# Greasy Patches and Charged Neighbors: Fitting a Nanobody to a DNA Repair Methyltransferase

How does a binder grip a surface where oily and charged side chains sit side by side? The target here was methylated-DNA--[protein]-cysteine S-methyltransferase from Holospora, a member of a family that repairs alkylated DNA. On its helices, the site offered Ala80, Leu81, Leu87 and Phe91 beside Glu88 and Glu90. Its loops added Ile97, Met101 and Pro103 beside Lys96. A binder had to cover the first kind of residue without stranding the second.

Target sequence: MNSVFDLNKIFLHSDKISDEGVYRQSLKASWIDTKLGPMIAISDETNLYLLEFADGKGLKRKIERLKRATKAVIIQKSTALIESVALELEFYFDRKIRQFMTPLHFLGSLFQNLVYEELMRIPYGQTRNYKAQASALGKSKAYRAVANANAANQFSIIVPCHRVINSNGALGGYSGGITRKQWLINHERCHV

The binder was a nanobody, which met this site through two loops, CDR1 and CDR3. Residues are numbered sequentially along each chain, not by an antibody scheme.

Starting binder sequence: QVQLVESGGGLVQAGGSLRLACIASGRTVSRLNKAWFRQAPGKEREFVAAIASSDGRTYYGESVKGRFTISRDNAKNTVYLQMNRLKPEDTAVYFCAASPLLANYLLNERYIHFWGQGTQVTVSS

A model of the two together, with the target as the first chain:
Amino acid sequence: MNSVFDLNKIFLHSDKISDEGVYRQSLKASWIDTKLGPMIAISDETNLYLLEFADGKGLKRKIERLKRATKAVIIQKSTALIESVALELEFYFDRKIRQFMTPLHFLGSLFQNLVYEELMRIPYGQTRNYKAQASALGKSKAYRAVANANAANQFSIIVPCHRVINSNGALGGYSGGITRKQWLINHERCHV
Amino acid sequence: QVQLVESGGGLVQAGGSLRLACIASGRTVSRLNKAWFRQAPGKEREFVAAIASSDGRTYYGESVKGRFTISRDNAKNTVYLQMNRLKPEDTAVYFCAASPLLANYLLNERYIHFWGQGTQVTVSS
């Protein structure tokens, strides 16, 4: 019920290897307020590692994967990069931009990253179904694996998994919830 | 509806000076980082200079360092490019560019969200 999303419990709990701490990198995490609610952004000096709704499904799992893959400590602190992402999102919600240019650091498997590349080819304001997405990857029978890759997306909105729906027109899942998925699709179609 | 409008281009003798201006209009344009690019005939577009909106930090392409100065007037949402000791090699269409991304990324045109239409600079020998 109050699965209170408390960043202090996640970020202040150091996973540092203290006897080898020289090699540990530092990532920074902060809130970004958006029209669709608060989002968590995690970045280093040059790349974004996570952008997800604060109440999004699987957020804790995504953060744990991030910590494991990077062996980084995550500190609650805003950065210039996170502020630039927030401004880019502002322009997106104001319909001033249709494309994000924020540098991204992908943690995905080879297959997942191919899925994310294909997602980014879906034009603003359009949708595809999961079968078409899988077919474009040369794996026409793997649409469930494609759907699973979409759910593991590190970068809600920027990597546009909201643009992929079921072949029957139903929305399918979305880490931020179906209501947000519909909103984003409508927002990009200029239908409100 | 971010718009970038360049002005100040023209014909100038080698060794001369020229000052370009880029007026930005639209909501929140003062928060955008700005840059100048140029494209000579038959060449790819190249980075000239960038300026950060937050602290005014500047970046320059190697071929113009020491000769060109980027500056801003935040009250007018205007960015300037002062071009001194011009050479025939500086002949190009000069483009104003803007992005919400950090100014050091604007060295690469792939990170540019908004472009002006460009202004011609011709340097005669």
């Amino acid at each position: 019920m109050n699965s209170v999303f408390d960043l202090n419990k996640i970020f202040l709990h150091s996973d540092k290897i203290s006897d080898e701490g020289v090699y540990r990198q530092s990532l920074k995490a902060s809130w970004i307020d958006t029209k669709l609610g608060p989002m968590i952004a995690i970045s280093d000096e040059t790349n974004l590692y996570l952008l997800e709704f604060a109440d999004g499904k699987g957020l804790k799992r995504k953060i744990e994967r991030l910590k494991r893959a990077t062996k980084a400590v995550i500190i609650q602190k805003s950065t210039a990069l996170i502020e630039s992402v927030a401004l880019e999102l502002e322009f997106y919600f104001d319909r001033k931009i249709r494309q994000f240019m924020t540098p991204l650091h992908f943690l995905g498997s080879l297959f997942q990253n191919l899925v994310y590349e294909e997602l980014m080819r879906i034009p603003y304001g359009q949708t595809r179904n999961y079968k078409a997405q899988a077919s474009a990857l040369g794996k026409s029978k793997a649409y469930r694996a494609v759907a699973n890759a979409n759910a593991a997306n590190q970068f809600s909105i920027i990597v546009p998994c909201h643009r992929v729906i079921n072949s029957n027109g139903a929305l399918g899942g979305y880490s931020g919830g179906i209501t947000r998925k519909q909103w984003l699709i409508n927002h990009e179609r200029c239908h409100v | 509806q971010v718009q970038l409008v360049e002005s100040g281009g023209g014909l100038v003798q080698a060794g001369g000076s020229l000052r370009l201006a880029c007026i930005a209009s639209g909501r929140t344009v003062s928060r955008l980082n700005k840059a100048w690019f140029r494209q000579a005939p038959g060449k790819e577009r190249e980075f000239v200079a960038a300026i950060a909106s937050s602290d005014g930090r500047t970046y320059y392409g190697e071929s113009v360092k020491g000769r060109f100065t980027i500056s801003r007037d935040n009250a007018k949402n205007t960015v300037y490019l002062q071009m001194n000791r011009l050479k025939p090699e500086d002949t190009a269409v000069y483009f104003c560019a803007a992005s919400p991304l950090l100014a050091n990324y604007l060295l690469n045109e792939r990170y540019i969200h908004f472009w002006g239409q460009g202004t011609q600079v011709t340097v005669s020998s």

The structures, and the verdicts on which mutant bound better, were all computed; no affinity was measured. Each mutant was built from the best design so far.

## 1. L102P

Now, when it comes to L102P, in CDR3, predicted binding to the target got better. The binder's Leu102 had rested against the target's Ala80 and Ser84. Pro102 kept both contacts and added Leu81. Nearby, the binder's Leu101 gained Glu88 but lost Thr102, and Tyr105 lost its packing against Thr46. A compact, apolar side chain probably suited this largely apolar spot. The substitution was carried forward.

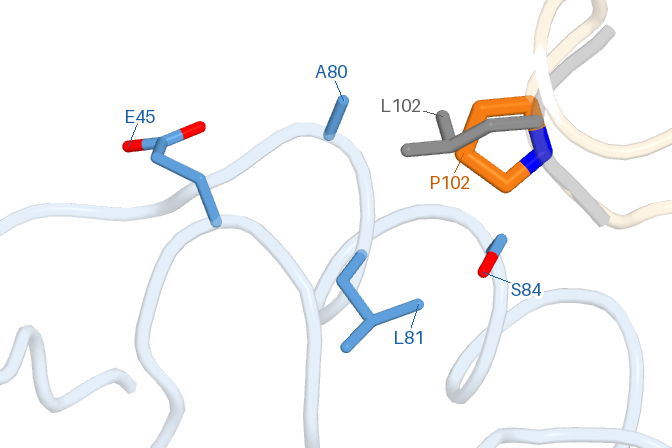
L102P: the old leucine in gray and the new proline in orange, near the target's Glu45, Ala80, Leu81 and Ser84 in blue. Dashes in these pictures mark polar contacts in a single prediction; some don't hold up in repeat predictions, and the text doesn't count them.

## 2. H113N

So, the H113N mutant versus the best design so far: the mutant was predicted to bind far more weakly. In CDR3, His113 had hydrogen-bonded to the target's Glu88 while packing against Ile97 and Met101. The model gave no reliable placement for Asn113. Asparagine is smaller and lacks an aromatic ring, so it probably could not fill both roles. Histidine stayed.

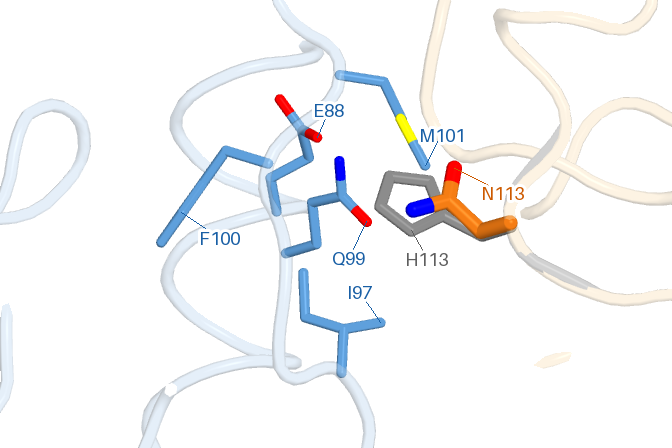
H113N, with the target's Glu88, Ile97, Gln99, Phe100 and Met101.

## 3. A103P

Predicted binding after A103P, in CDR3, was worse than that of the best design so far. Neither Ala103 nor Pro103 of the binder held a steady contact with the target. The one recorded change lay nearby, where the binder's Tyr105 lost a hydrogen bond to the backbone of the target's Glu45. That alone did not clearly explain the result. The substitution was dropped.

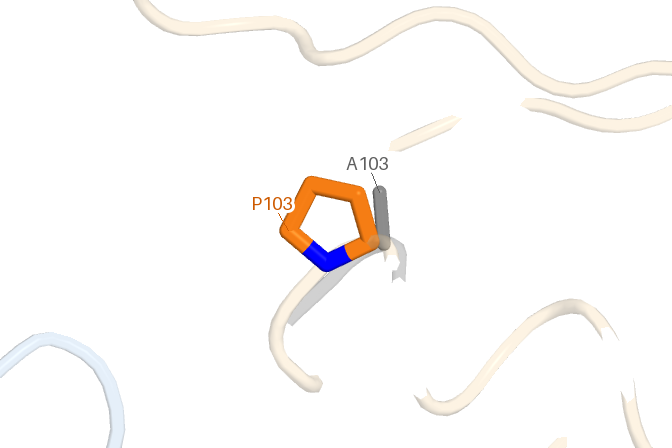
A103P, where no target residue lies close enough to be drawn.

## 4. N33S

When it came to N33S, in CDR1, binding to the target was predicted to get worse. This position, too, had no steady contact with the target before or after. The differences appeared in CDR3: Pro102 lost Ser84, and Tyr105 lost its hydrogen bond to the backbone of Glu45. Why a smaller polar residue in CDR1 should have this effect, the contacts did not show. Asn33 was kept.

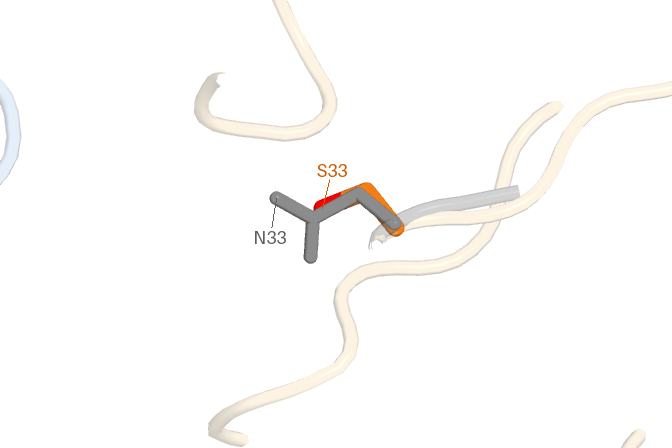
N33S, where no target residue lies close enough to be drawn.

## 5. F114D

So, the F114D mutant versus the best design so far: much weaker binding was predicted for the mutant. Phe114, near the end of CDR3, had packed against the target's Phe91 and Ile97. Asp114 could not be placed with confidence. A small, negatively charged side chain was probably a poor replacement for an aromatic ring facing two apolar residues. Phenylalanine was retained.

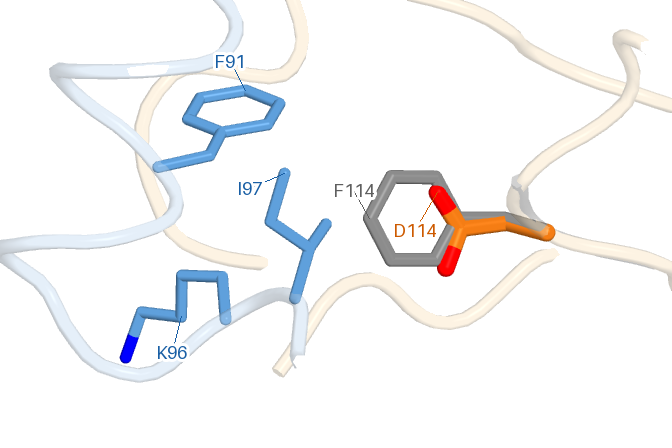
F114D, laid onto the earlier design's pose, with the target's Phe91, Lys96 and Ile97.

## 6. P102K

Predicted binding after P102K was far worse than that of the best design so far. This substitution returned to CDR3 position 102, where proline now touched the target's Ala80, Leu81 and Ser84. No trustworthy position emerged for Lys102. A long, charged side chain probably fitted badly where a compact, apolar one had sat. Pro102 remained.

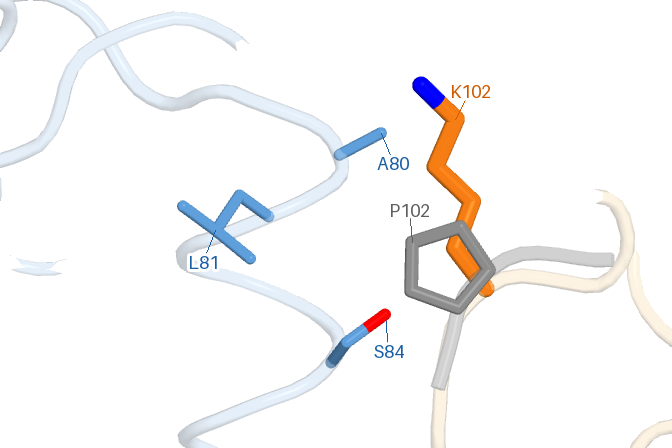
P102K, with the target's Ala80, Leu81 and Ser84.

## 7. L32D with Y111L

When L32D in CDR1 was combined with Y111L in CDR3, predicted binding to the target got far worse. Leu32 had packed against the target's Phe91, and Tyr111 against Met101 and Pro103. Neither replacement had a dependable pose. Aspartate brought charge to an apolar contact, while leucine removed an aromatic ring; either might have done the harm, and this mutant could not separate them. Both were discarded.

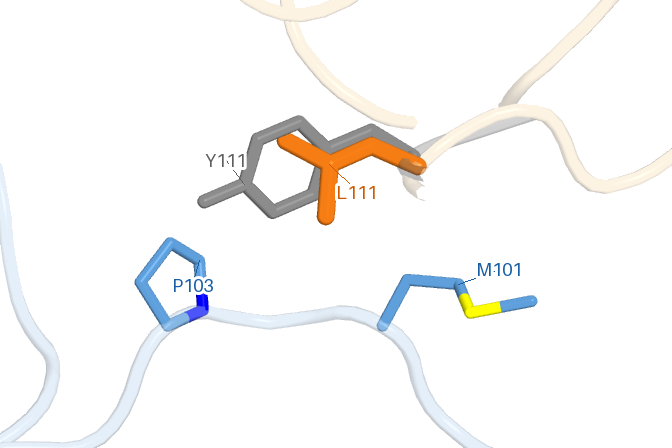
The Y111L half of the double mutant, laid onto the earlier design's pose, with the target's Met101 and Pro103.

## 8. N104G with Y105F

So, the mutant carrying N104G and Y105F, both in CDR3, versus the best design so far: the mutant was predicted to bind more tightly. Position 104 had no steady contact with the target before or after. Tyr105 had hydrogen-bonded to the backbone of Glu45 and Thr46 and packed against Pro103. Phe105 gave up those hydrogen bonds but packed against Thr46, Leu81 and Pro103. The less polar ring may have suited this surface better, although the two substitutions shared the credit. Both were carried forward.

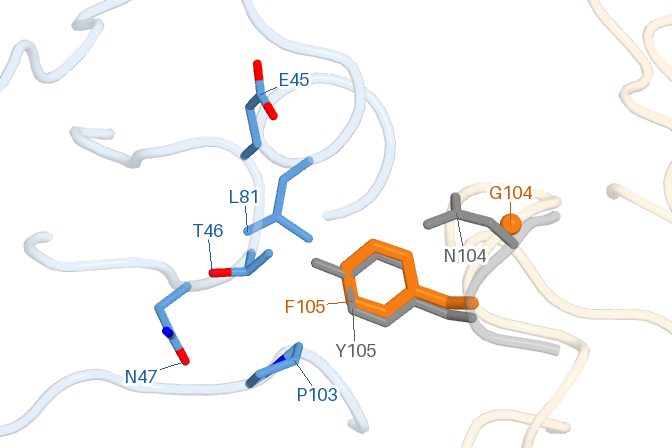
N104G with Y105F, near the target's Glu45, Thr46, Asn47, Leu81 and Pro103.

## 9. A103P

Predicted binding after A103P, now tried beside Gly104 and Phe105, was worse than that of the best design so far. Once more, the binder's residue 103 had no steady contact with the target, and this time no contact changed elsewhere. The contacts therefore left the result unexplained. Ala103 stayed.

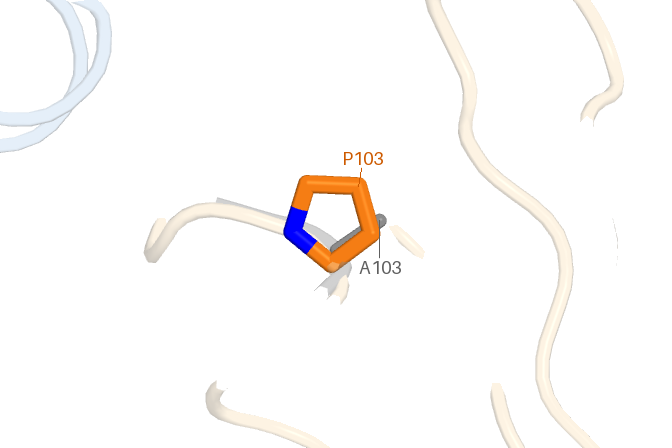
A103P in the newer background, where no target residue lies close enough to be drawn.

## 10. R31H

When it came to R31H, in CDR1, predicted binding to the target got far worse. Arg31 had packed against the target's Leu87 and formed a salt bridge with Glu90. His31 still reached Leu87, but the salt bridge was gone, and Pro102 in CDR3 lost Ser84. Losing the charge pairing with Glu90 was the likeliest cause. Arginine was kept.

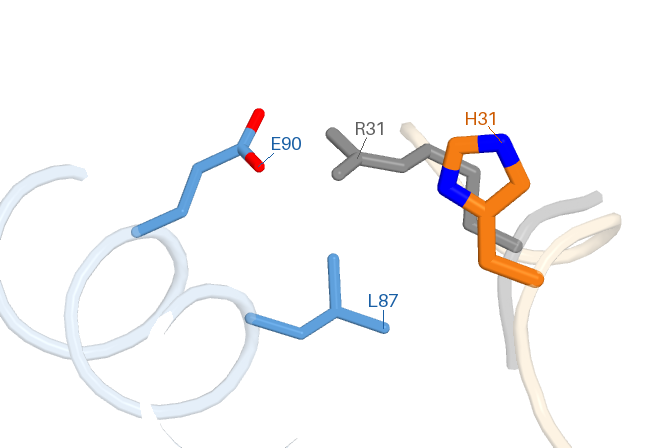
R31H, with the target's Leu87 and Glu90.

## 11. R31G

So, the R31G mutant versus the best design so far: the mutant was predicted to bind far more weakly. Glycine has no side chain with which to pack against Leu87 or pair with Glu90, and the model found no secure placement for it. As with histidine, the missing positive partner for Glu90 probably mattered. Arg31 stayed again.

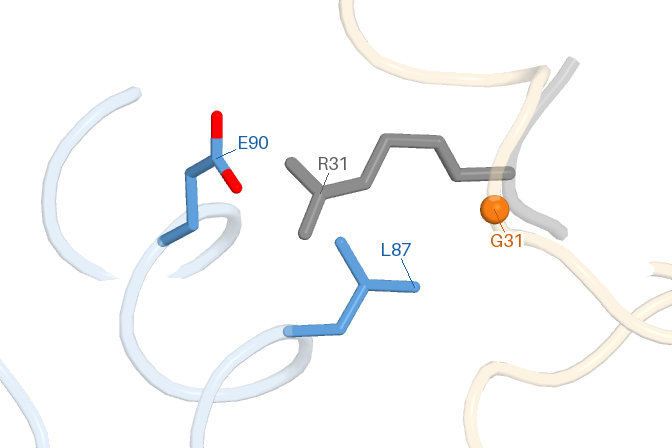
R31G, with the target's Leu87 and Glu90.

## 12. Y111I

Predicted binding after Y111I, in CDR3, was far worse than that of the best design so far. Tyr111 had lain against the target's Met101 and Pro103, while Ile111 had no well-supported pose. Isoleucine is apolar but not aromatic, so greasiness alone was probably not enough here. Tyrosine was retained.

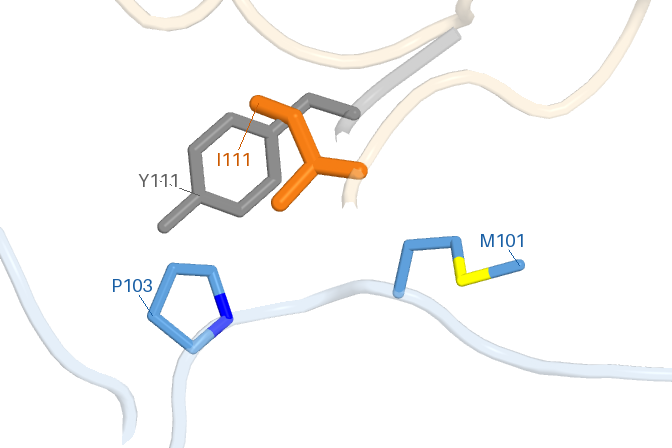
Y111I, with the target's Met101 and Pro103.

## 13. T28G

When it came to T28G, in CDR1, binding to the target was predicted to get better. Thr28 had packed against the target's Phe91; Gly28 kept only a marginal contact with it. Nothing in the contacts explained the gain, but they did suggest that the threonine side chain was dispensable. The substitution was carried forward.

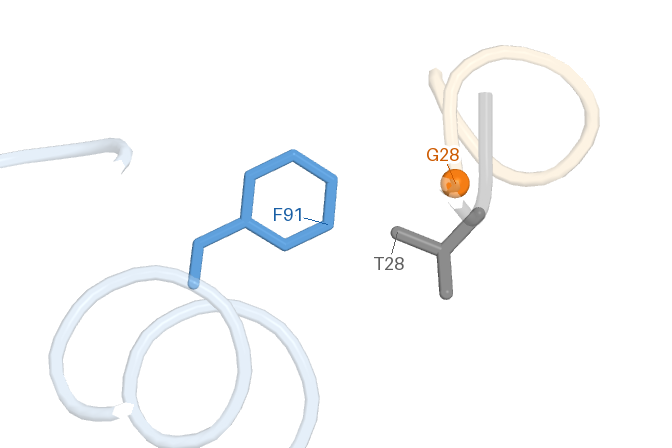
T28G, with the target's Phe91.

## 14. H113W

So, the H113W mutant versus the best design so far: far weaker binding was predicted for the mutant. Trp113 packed against the target's Ile97, Gln99, Phe100 and Met101, more residues than His113 had, and the backbones of the binder's Pro100 and Leu101 gained hydrogen bonds to Ser84. But the side-chain hydrogen bond to Glu88 vanished. Leu101 also lost Glu88, Phe105 lost Leu81, and Tyr111 lost Met101. The bulkier ring probably cost more than it gained. His113 remained.

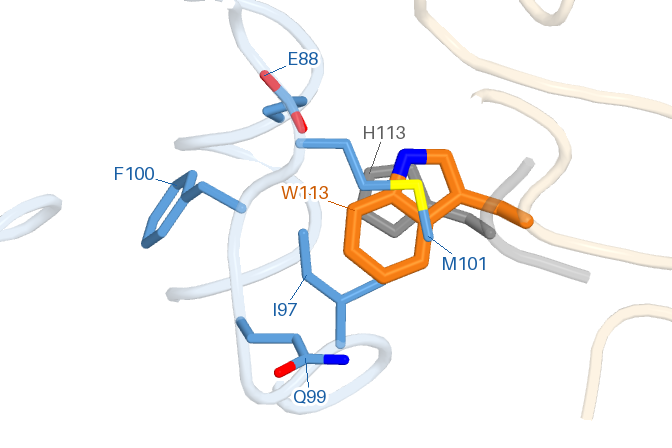
H113W, with the target's Glu88, Ile97, Gln99, Phe100 and Met101.

## 15. L32D

Predicted binding after L32D, now tested alone in CDR1, was far worse than that of the best design so far. Leu32 had packed against the target's Phe91; Asp32 made no steady contact, and the whole binder settled in a different pose. A charged side chain was probably a poor partner for Phe91. Leucine stayed.

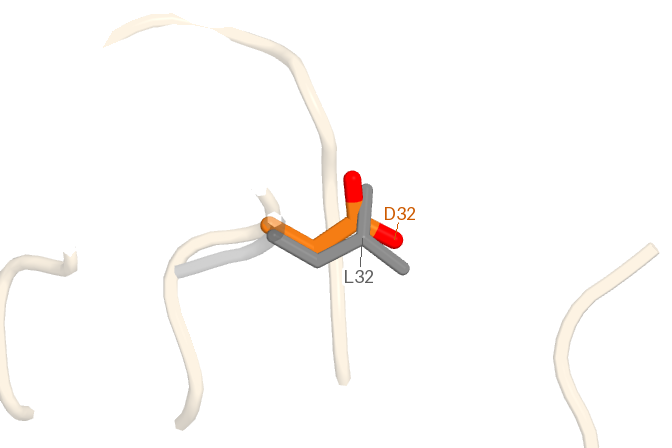
L32D, with the old binder laid onto the new pose and no target residue close enough to be drawn.

## 16. R27Y

When it came to R27Y, in CDR1, predicted binding to the target stayed about where it was. Arg27 had sat near the target's Lys96, a pairing of like charges. Tyr27 removed that clash, hydrogen-bonded to Glu90 and packed against Glu90, Phe91, Asp94 and Lys96. Those contacts brought no clear predicted benefit, perhaps because they lay at the edge of the interface's needs. Arg27 was kept.

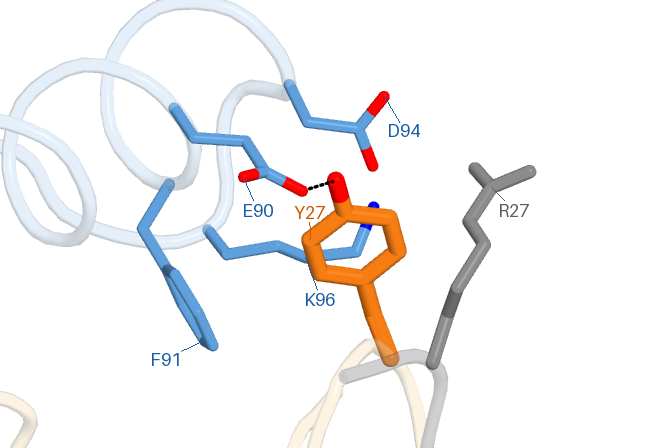
R27Y, with the target's Glu90, Phe91, Asp94 and Lys96.

## The best design

The overall best was the T28G mutant, which also carried L102P, N104G and Y105F. It was predicted to bind far better than the starting design.

Final binder sequence: QVQLVESGGGLVQAGGSLRLACIASGRGVSRLNKAWFRQAPGKEREFVAAIASSDGRTYYGESVKGRFTISRDNAKNTVYLQMNRLKPEDTAVYFCAASPLPAGFLLNERYIHFWGQGTQVTVSS

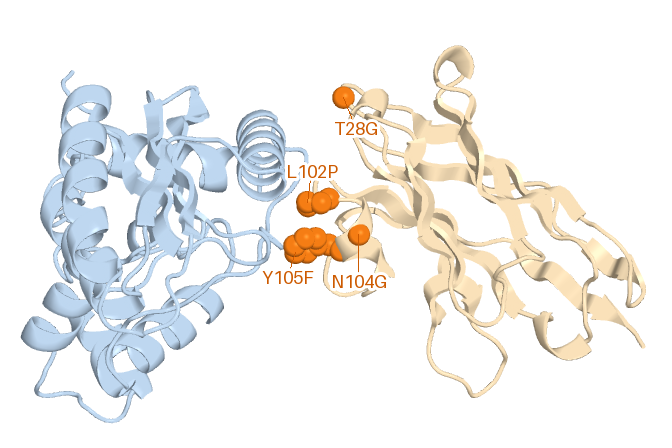
The whole final complex, with the target in pale blue, the binder in pale orange, and the side chains that differ from the start as orange spheres.

## What this target wanted from a binder

The predictions favored an apolar CDR3 surface with a few exact polar contacts. Position 102 called for a compact, apolar residue against Ala80, Leu81 and Ser84: proline was preferred to leucine, and lysine fared far worse. Phenylalanine at 105 looked favorable against Thr46, Leu81 and Pro103, though it was tested only together with N104G.

Aromatic residues were favored at 111, facing Met101 and Pro103, and at 114, facing Phe91 and Ile97. Isoleucine failed to replace Tyr111 in the predictions, and aspartate failed to replace Phe114. Position 113 favored histidine, which combined a hydrogen bond to Glu88 with packing against Ile97 and Met101; neither asparagine nor tryptophan was an adequate substitute.

In CDR1, position 31 favored arginine, to pair with Glu90 and cover Leu87, and position 32 favored an apolar residue against Phe91. Position 28 could shrink to glycine, while 27 tolerated tyrosine without clear gain.

The predictions advised against negative charge at 32 and 114, and against losing the positive charge at 31. They also advised against proline at 103 and serine at 33, even though neither position touched the target steadily. A contact list, then, was a useful guide to this site but not a complete one.